Nanobody variants against FliL

The target is the flagellar protein FliL from Oceanospirillales.

Target sequence: MLKRLLLMVFLGALIQPAWAADEPVEGAEDDYVNYIELKPFVSNFVSPGKLRFLKCEITIQVTSSAAHHAVNYHKPEVRHEILMLLSSKEEEQLKTVDAQHLLAQEALGKVQQVLLAEEGEAFVADLFFTSFVLQ

Starting nanobody, numbered sequentially and not by an antibody scheme: QVQLVESGGGLVQPGGSLRLSCAASGSLSGIRTMGWYRQAPGEQRESVASMYFNGYTSYADSVKGRFTISRDNAKNTVALQMNSLKPEDTAVYYCHATQLLNFKLTDYWGQGTQVTVSS

In silico complex, binder last:
């Protein structure tokens, strides 16, 4: 029985859009073994004679509410560092599975460096691609 | 496929210790995490401790300082040393792993092992 919640919000609780409908950022412990999906990245590069681009999607794994909050608070800087890293790559560093795996490891390091510098702790446990397209 | 087999559960008095072990087998390329969840009757399953591919560990606040996760990469096992056990630690403990293949993250679970802490 969730007596506490039912009693406190007897009328509205039945349809309460709920608390944390958009962002589950409270003190629940196991809910913060979470994945943060970043908005897609698009990075352009020139190969001989034409413009090409990378579109990818990145998921970050965090393991605490503090880490979740820190990543979201510093998201613009996190995005900036990832984009700078992606923009630094040539096609040979993007096109194979091994290269993409290495790139994810580098991106993880960049994100951890941002959070270490800003928060004193690296916070992020993992980073991986959930989509990776070269055109 | 990844298979996970737990061992080491049992009955113990408050203040006692247990060591859980989980052996992973099958197709193990791409494993990102291995760790432990627990579920008491009527409760949601909750994360207890995790070991990440790069050696990072994490713990639920309720077990920090009492539980220690460790791994043996040669045997593809993780272990959970549980000290200073409390009645609140009574639950089924599940080994959990995540594997990343072809841009998809997949969860795997063991069968669970019962831990009971009572006088």
């Amino acid at each position: 029985m969730l007596k506490r919640l039912l009693l406190m919000v007897f009328l509205g609780a039945l349809i309460q859009p709920a608390w944390a409908a958009d962002e589950p950022v409270e003190g629940a412990e196991d809910d913060y073994v979470n994945y943060i999906e970043l908005k897609p990245f698009v990075s352009n590069f020139v190969s001989p004679g034409k413009l090409r681009f990378l579109k990818c999607e990145i998921t970050i794994q965090v393991t605490s509410s503090a880490a979740h909050h820190a990543v979201n608070y510093h998201k613009p800087e996190v995005r900036h560092e990832i984009l700078m890293l992606l923009s630094s790559k040539e096609e040979e560093q993007l096109k194979t599975v091994d290269a993409q795996h290495l790139l994810a490891q580098e991106a993880l390091g960049k994100v951890q460096q941002v959070l270490l510098a800003e928060e004193g702790e690296a916070f992020v446990a993992d980073l991986f691609f959930t989509s990776f397209v070269l055109q | 496929q990844v298979q996970l087999v737990e061992s080491g559960g049992g009955l113990v008095q408050p203040g006692g210790s247990l060591r859980l072990s989980c052996a992973a087998s099958g197709s193990l390329s791409g494993i990102r995490t291995m760790g432990w969840y627990r579920q008491a009757p009527g409760e949601q399953r909750e994360s207890v401790a995790s070991m990440y591919f790069n050696g990072y560990t994490s713990y639920a606040d309720s077990v920090k300082g009492r539980f220690t996760i460790s791994r043996d990469n040669a045997k593809n096992t993780v272990a959970l040393q549980m000290n200073s056990l409390k009645p609140e630690d009574t639950a089924v403990y599940y080994c959990h792993a995540t594997q990343l293949l072809n841009f998809k993250l997949t969860d795997y679970w063991g069968q669970g092992t019962q831990v009971t802490v009572s006088s």

Every structure and every change in binding described here is a computed prediction that no measurement has confirmed.

1. What happens when the starting nanobody, the initial reference, changes L to I at position 28, F to Y at position 53 and S to I at position 58? Its L28, in CDR1, has no lasting contact with the target, while in CDR2, F53 rests on target Q105 and D126 and S58 lies against target T63. Predicted binding is reduced. The variant cannot be placed on the target with confidence, so its contacts are unknown. The added hydroxyl at 53 or the branched side chain at 58 may fit poorly, but the mutations cannot be judged separately.

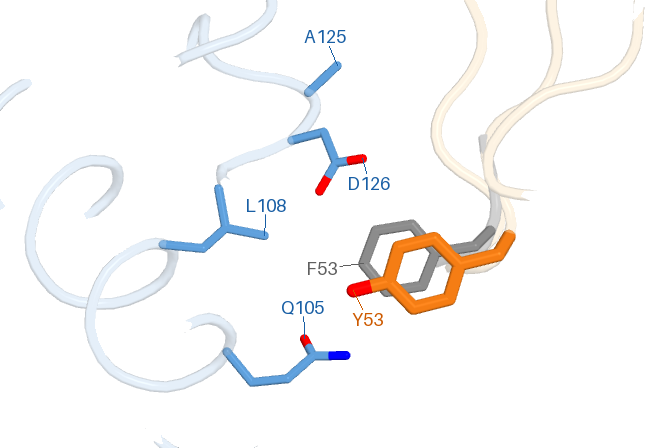
F to Y at position 53, overlaid on the reference pose near target Q105, L108, A125 and D126, with the old side chain gray, the new one orange and target residues blue. Throughout, dashed lines are the polar contacts of just the one model drawn; the description keeps to bonds found in a majority of the models.

2. How does the nanobody fare with L to Y at position 100 and F to D at position 103, both in CDR3? L100 lies against target F128, and F103 against target F129, T130 and F132. The pair reduces predicted binding, and no reliable pose emerges. Aspartate puts a small charged group where a ring met a largely aromatic stretch of strand, a plausible cost, although the bulkier tyrosine at 100 may also contribute.

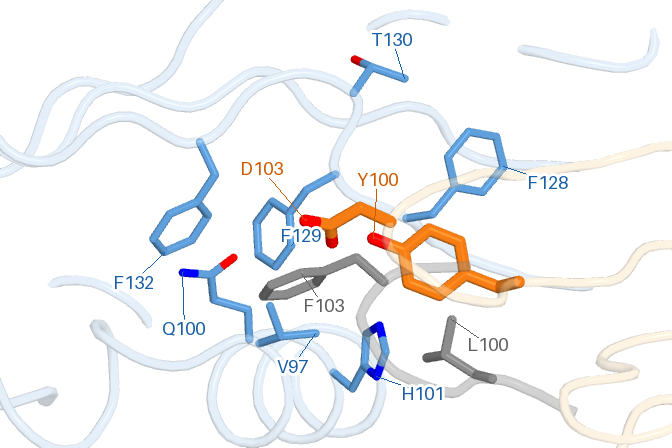
F to D at position 103 and L to Y at position 100, with target residues including F128, F129, T130 and F132.

3. What follows from N to T at position 54 together with Y to F at position 56? In the nanobody's CDR2, N54 only grazes target L108, Q112 and A125, and Y56 sits on target A125. Predicted binding is reduced, with the variant's placement left uncertain. Both mutations make the loop less polar, which might seem to suit leucine and alanine neighbors, and the contacts do not explain the loss.

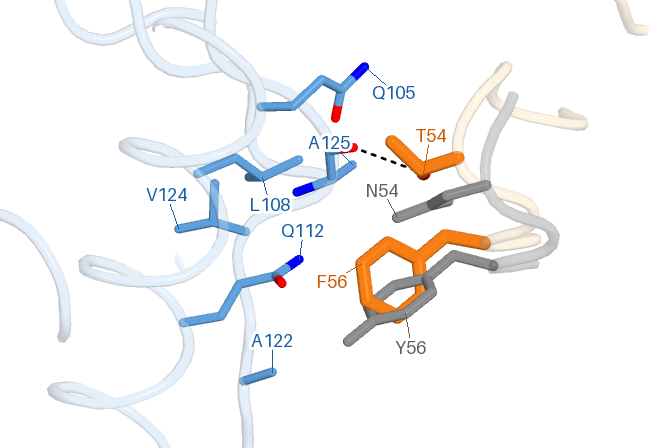
Y to F at position 56 and N to T at position 54, with target residues including L108, Q112, V124 and A125.

4. Suppose the nanobody takes F to S at position 53 and S to V at position 58: how does it compare? The original F53 meets target Q105 and D126, and S58 meets target T63. The result is reduced predicted binding and no dependable model of the complex. Serine gives up the ring's broad surface, and valine cannot offer a side-chain hydrogen bond to a threonine. Either could matter.

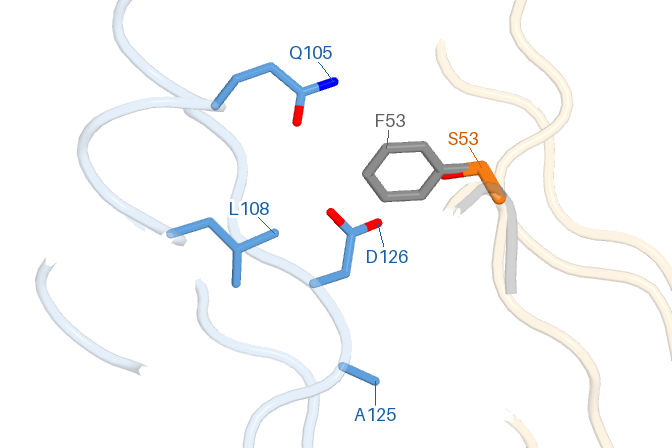
F to S at position 53, overlaid on the reference pose near target Q105, L108, A125 and D126.

5. What does S to N at position 58 do by itself? The nanobody's serine rests against T63, in a target loop. Predicted binding is reduced, and the variant finds no convincing position on the target. Asparagine stays polar but is longer, so it may not be accommodated with the rest of the nanobody as it stands.

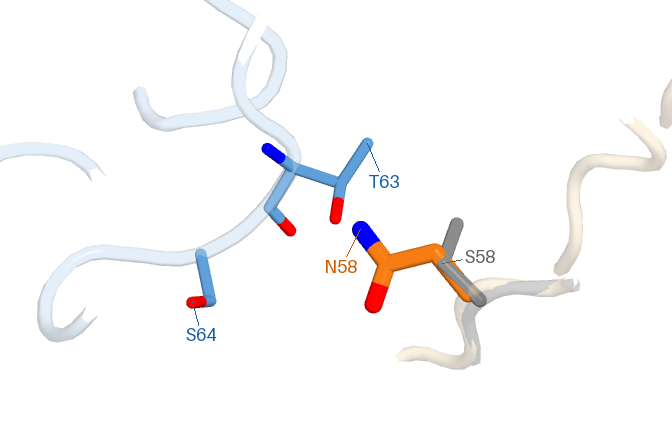
S to N at position 58, overlaid on the reference pose beside target T63 and S64.

6. What is the effect of N to F at position 54 with T to V at position 98? Both original nanobody residues make only glancing contact, N54 with target L108, Q112 and A125, and T98, in CDR3, with target Y35. These mutations reduce predicted binding and leave the pose unresolved. A light contact does not guarantee spare room, and a phenyl ring may be too large at 54. Valine is about the size of threonine but lacks its hydroxyl, and its share of the effect is unknown.

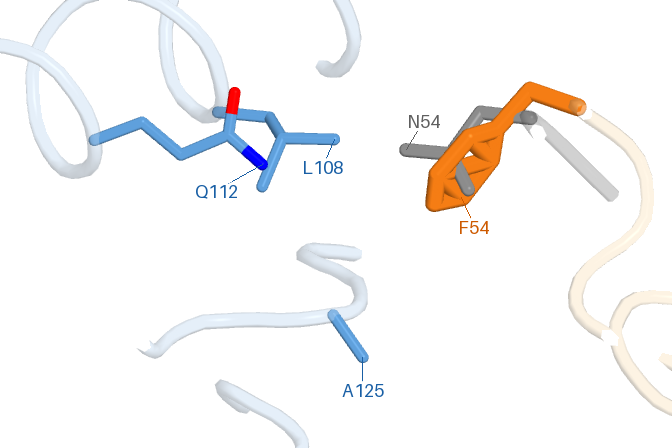
N to F at position 54, overlaid on the reference pose near target L108, Q112 and A125.

7. How do R to H at position 32 and Y to W at position 52 affect the nanobody? R32, in CDR1, forms a salt bridge with target D126, and Y52, in CDR2, lies across target Q61, T63 and A125. Predicted binding is reduced, and no trustworthy pose is found. Histidine is shorter than arginine and mostly uncharged at neutral pH, so it probably cannot keep the salt bridge. Tryptophan may also crowd the space that tyrosine fills.

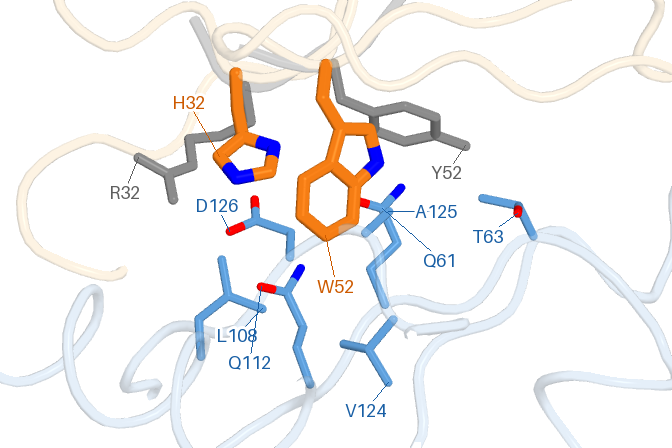
Y to W at position 52 and R to H at position 32, overlaid on the reference pose with target residues including Q61, T63, A125 and D126.

8. What comes of combining F to Y at position 53, S to V at position 58 and N to G at position 102? The nanobody's F53 touches target Q105 and D126, S58 touches target T63, and N102, in CDR3, has no persistent partner. Here predicted binding is reduced, without a reliable placement. Glycine could loosen CDR3. Y53 and V58 have each appeared in another variant predicted to bind less well, but never alone, so the cause remains open.

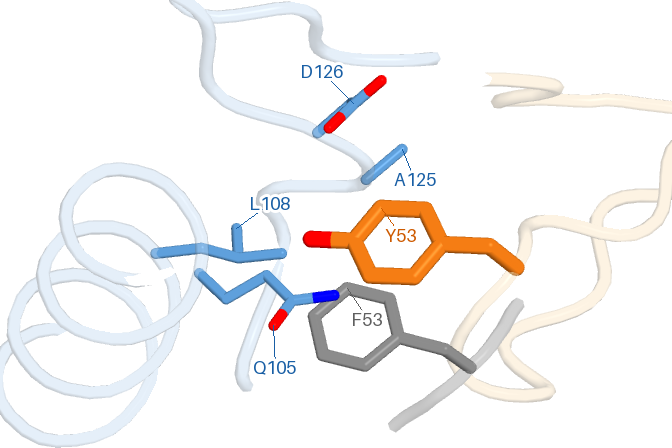
F to Y at position 53, with target Q105, L108, A125 and D126.

9. What happens with only Y to F at position 52? The nanobody's tyrosine covers target Q61, T63 and A125. Removing its hydroxyl reduces predicted binding, and the complex is too uncertain to read contacts from. Since the ring is retained, the hydroxyl may be useful in the loop as it stands, though no hydrogen bond from it to the target is evident.

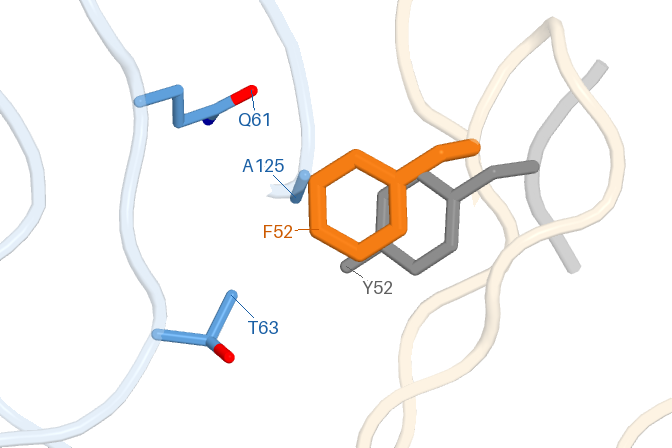
Y to F at position 52, with target Q61, T63 and A125.

10. How does CDR3 respond to T to I at position 98 and L to Y at position 105? The nanobody's T98 brushes target Y35, and L105 nestles against target Y35 and F128. Predicted binding is reduced, with no settled pose. Both replacements are larger and might overfill the space beside these target rings, though neither is tested alone.

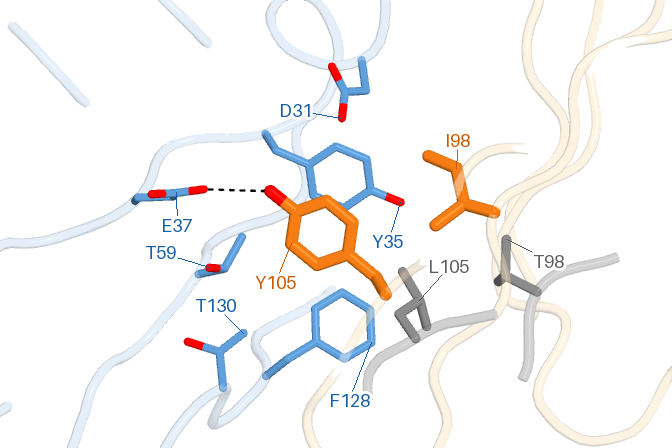
L to Y at position 105 and T to I at position 98, with target residues including Y35, F128 and T130.

11. What does N to T at position 54 do as a single mutation? The nanobody's asparagine makes faint contact with target L108, Q112 and A125. On its own, the mutation reduces predicted binding and yields no credible placement. Threonine branches close to the backbone and could disturb the local loop shape in this setting, but the contacts offer no clear explanation.

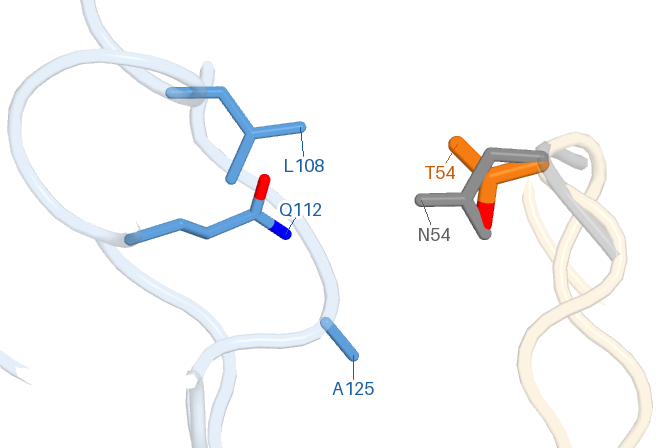
N to T at position 54, overlaid on the reference pose near target L108, Q112 and A125.

12. What results when Y to F at position 52, N to T at position 54 and Y to F at position 56 are made together? In the reference, Y52 lies on target Q61, T63 and A125, N54 skims target L108, Q112 and A125, and Y56 rests on target A125. Predicted binding is improved, and this variant becomes the reference. F52 and F56 keep the partners of the tyrosines they replace, while T54 lightly touches L108 and A125. Such similar contacts do not explain the gain, although a less polar CDR2 may settle better around A125 as a unit. F52 alone, T54 alone and T54 with F56 all reduce predicted binding, so the benefit appears to depend on the combination.

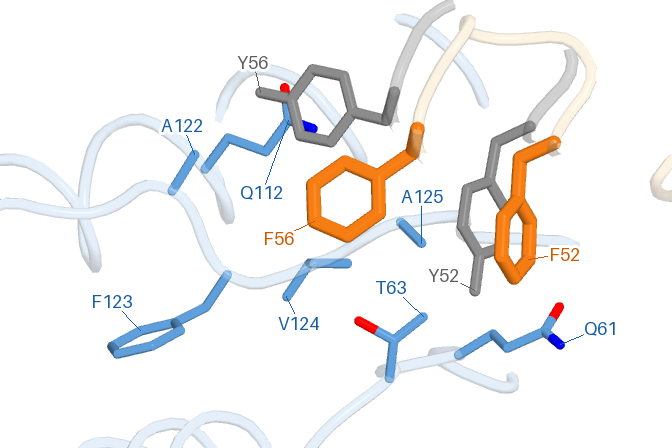
Y to F at positions 52 and 56, with target residues including Q61, T63, F123, V124 and A125.

13. What is the effect of D to S at position 107? This CDR3 aspartate of the nanobody holds no stable contact with the target. The mutation improves predicted binding and joins F52, T54 and F56 in the reference. Serine has no lasting partner either, but the nanobody shifts its position on the target. Direct contacts cannot account for the gain. One possibility is that losing a negative charge eases repulsion from the acidic target segment around E29.

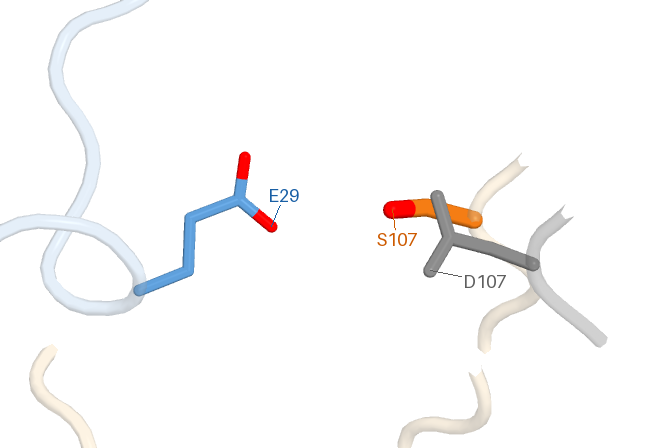
D to S at position 107, with target E29.

14. How does the nanobody fare with T to S at position 33 and S to N at position 58? T33, in CDR1, just reaches target Q61, and S58 lies against target T63. Predicted binding is improved, and both mutations are carried into the reference. S33 loses the light contact, while N58 both rests on T63 and hydrogen-bonds to it. The pose moves again, so that the nanobody's T54 presses against target L108 and hydrogen-bonds to the backbone of target A125, and its F56 gains target F123. Asparagine's longer reach may suit this arrangement. The same mutation reduces predicted binding in variant 5, so its value probably depends on S33, the mutations already adopted, or both.

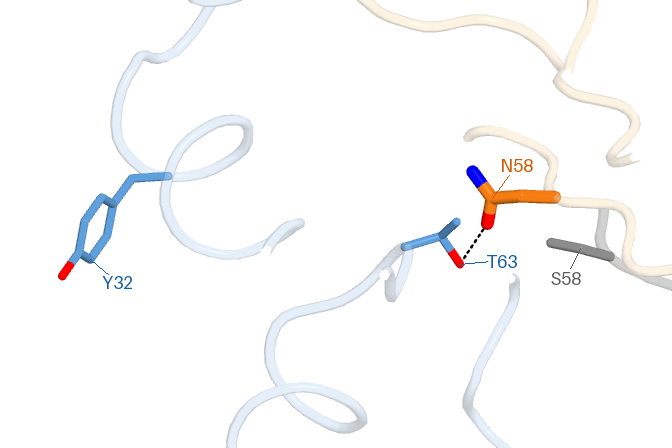
S to N at position 58, with target Y32 and T63.

15. What follows from F to L at position 52 and S to N at position 107? The nanobody's F52 spans target Q61, T63 and A125, while S107 has no regular contact. Predicted binding is greatly reduced, no reliable pose is obtained, and the reference is kept. Leucine is hydrophobic but lacks the flat face of a ring, which may be needed to cover this patch. That is the more direct explanation, but position 107 can matter without touching the target, so asparagine may share responsibility.

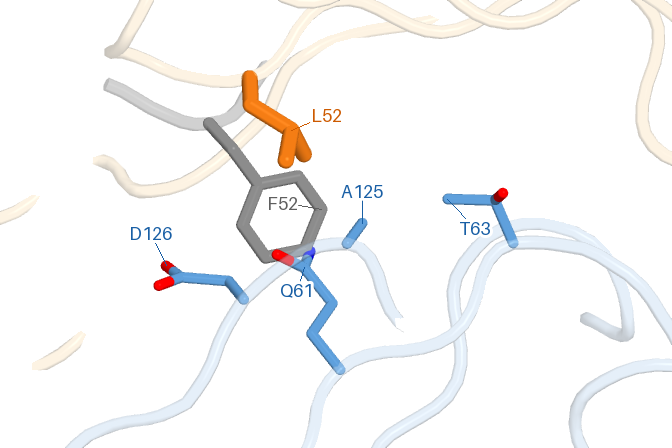
F to L at position 52, with target Q61, T63, A125 and D126.

The best design overall is variant 14, which differs from the start by S33, F52, T54, F56, N58 and S107. Its predicted binding is greatly improved over the starting nanobody, and its modelled interface is moderately confident.

Final sequence: QVQLVESGGGLVQPGGSLRLSCAASGSLSGIRSMGWYRQAPGEQRESVASMFFTGFTNYADSVKGRFTISRDNAKNTVALQMNSLKPEDTAVYYCHATQLLNFKLTSYWGQGTQVTVSS

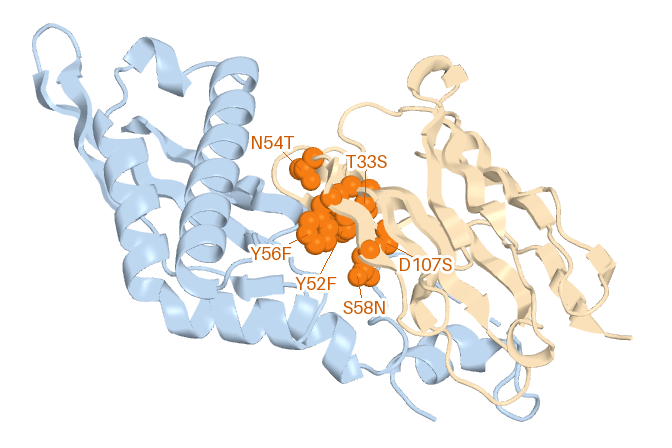
The whole final complex, with the target pale blue, the nanobody pale orange and the side chains that differ from the start as orange spheres.

For this target, the predictions favor a nanobody that covers the stretch from F123 to F132 with both CDR2 and CDR3. In CDR2, they favor a phenyl ring at 52 over target Q61, T63 and A125, and another at 56 against target T63, F123, V124 and A125. These go with small polar side chains that can form hydrogen bonds: T54 to the backbone of target A125, beside L108 and D126, and N58 to target T63. The residues are favored as a set, since F52, T54 and N58 each reduce predicted binding when introduced alone into the starting nanobody.

Elsewhere, the modelled interface relies on a positive charge at 32 for target D126 and on hydrophobic side chains in CDR3: L100 on target F128, L105 on target Y35 and F128, and F103 along target F129 to F132. The framework's Y37 adds a contact with target V25. Away from direct contact, the predictions favor a small neutral serine over aspartate at 107.

The changes to avoid are less certain, because they are tested only alongside others. The predictions lean against giving up the charge at 32, placing tryptophan or leucine at 52, a bulky ring at 54 or a branched hydrophobic residue at 58, enlarging the leucines at 100 and 105 to tyrosine, and replacing the ring at 103 with a negative charge.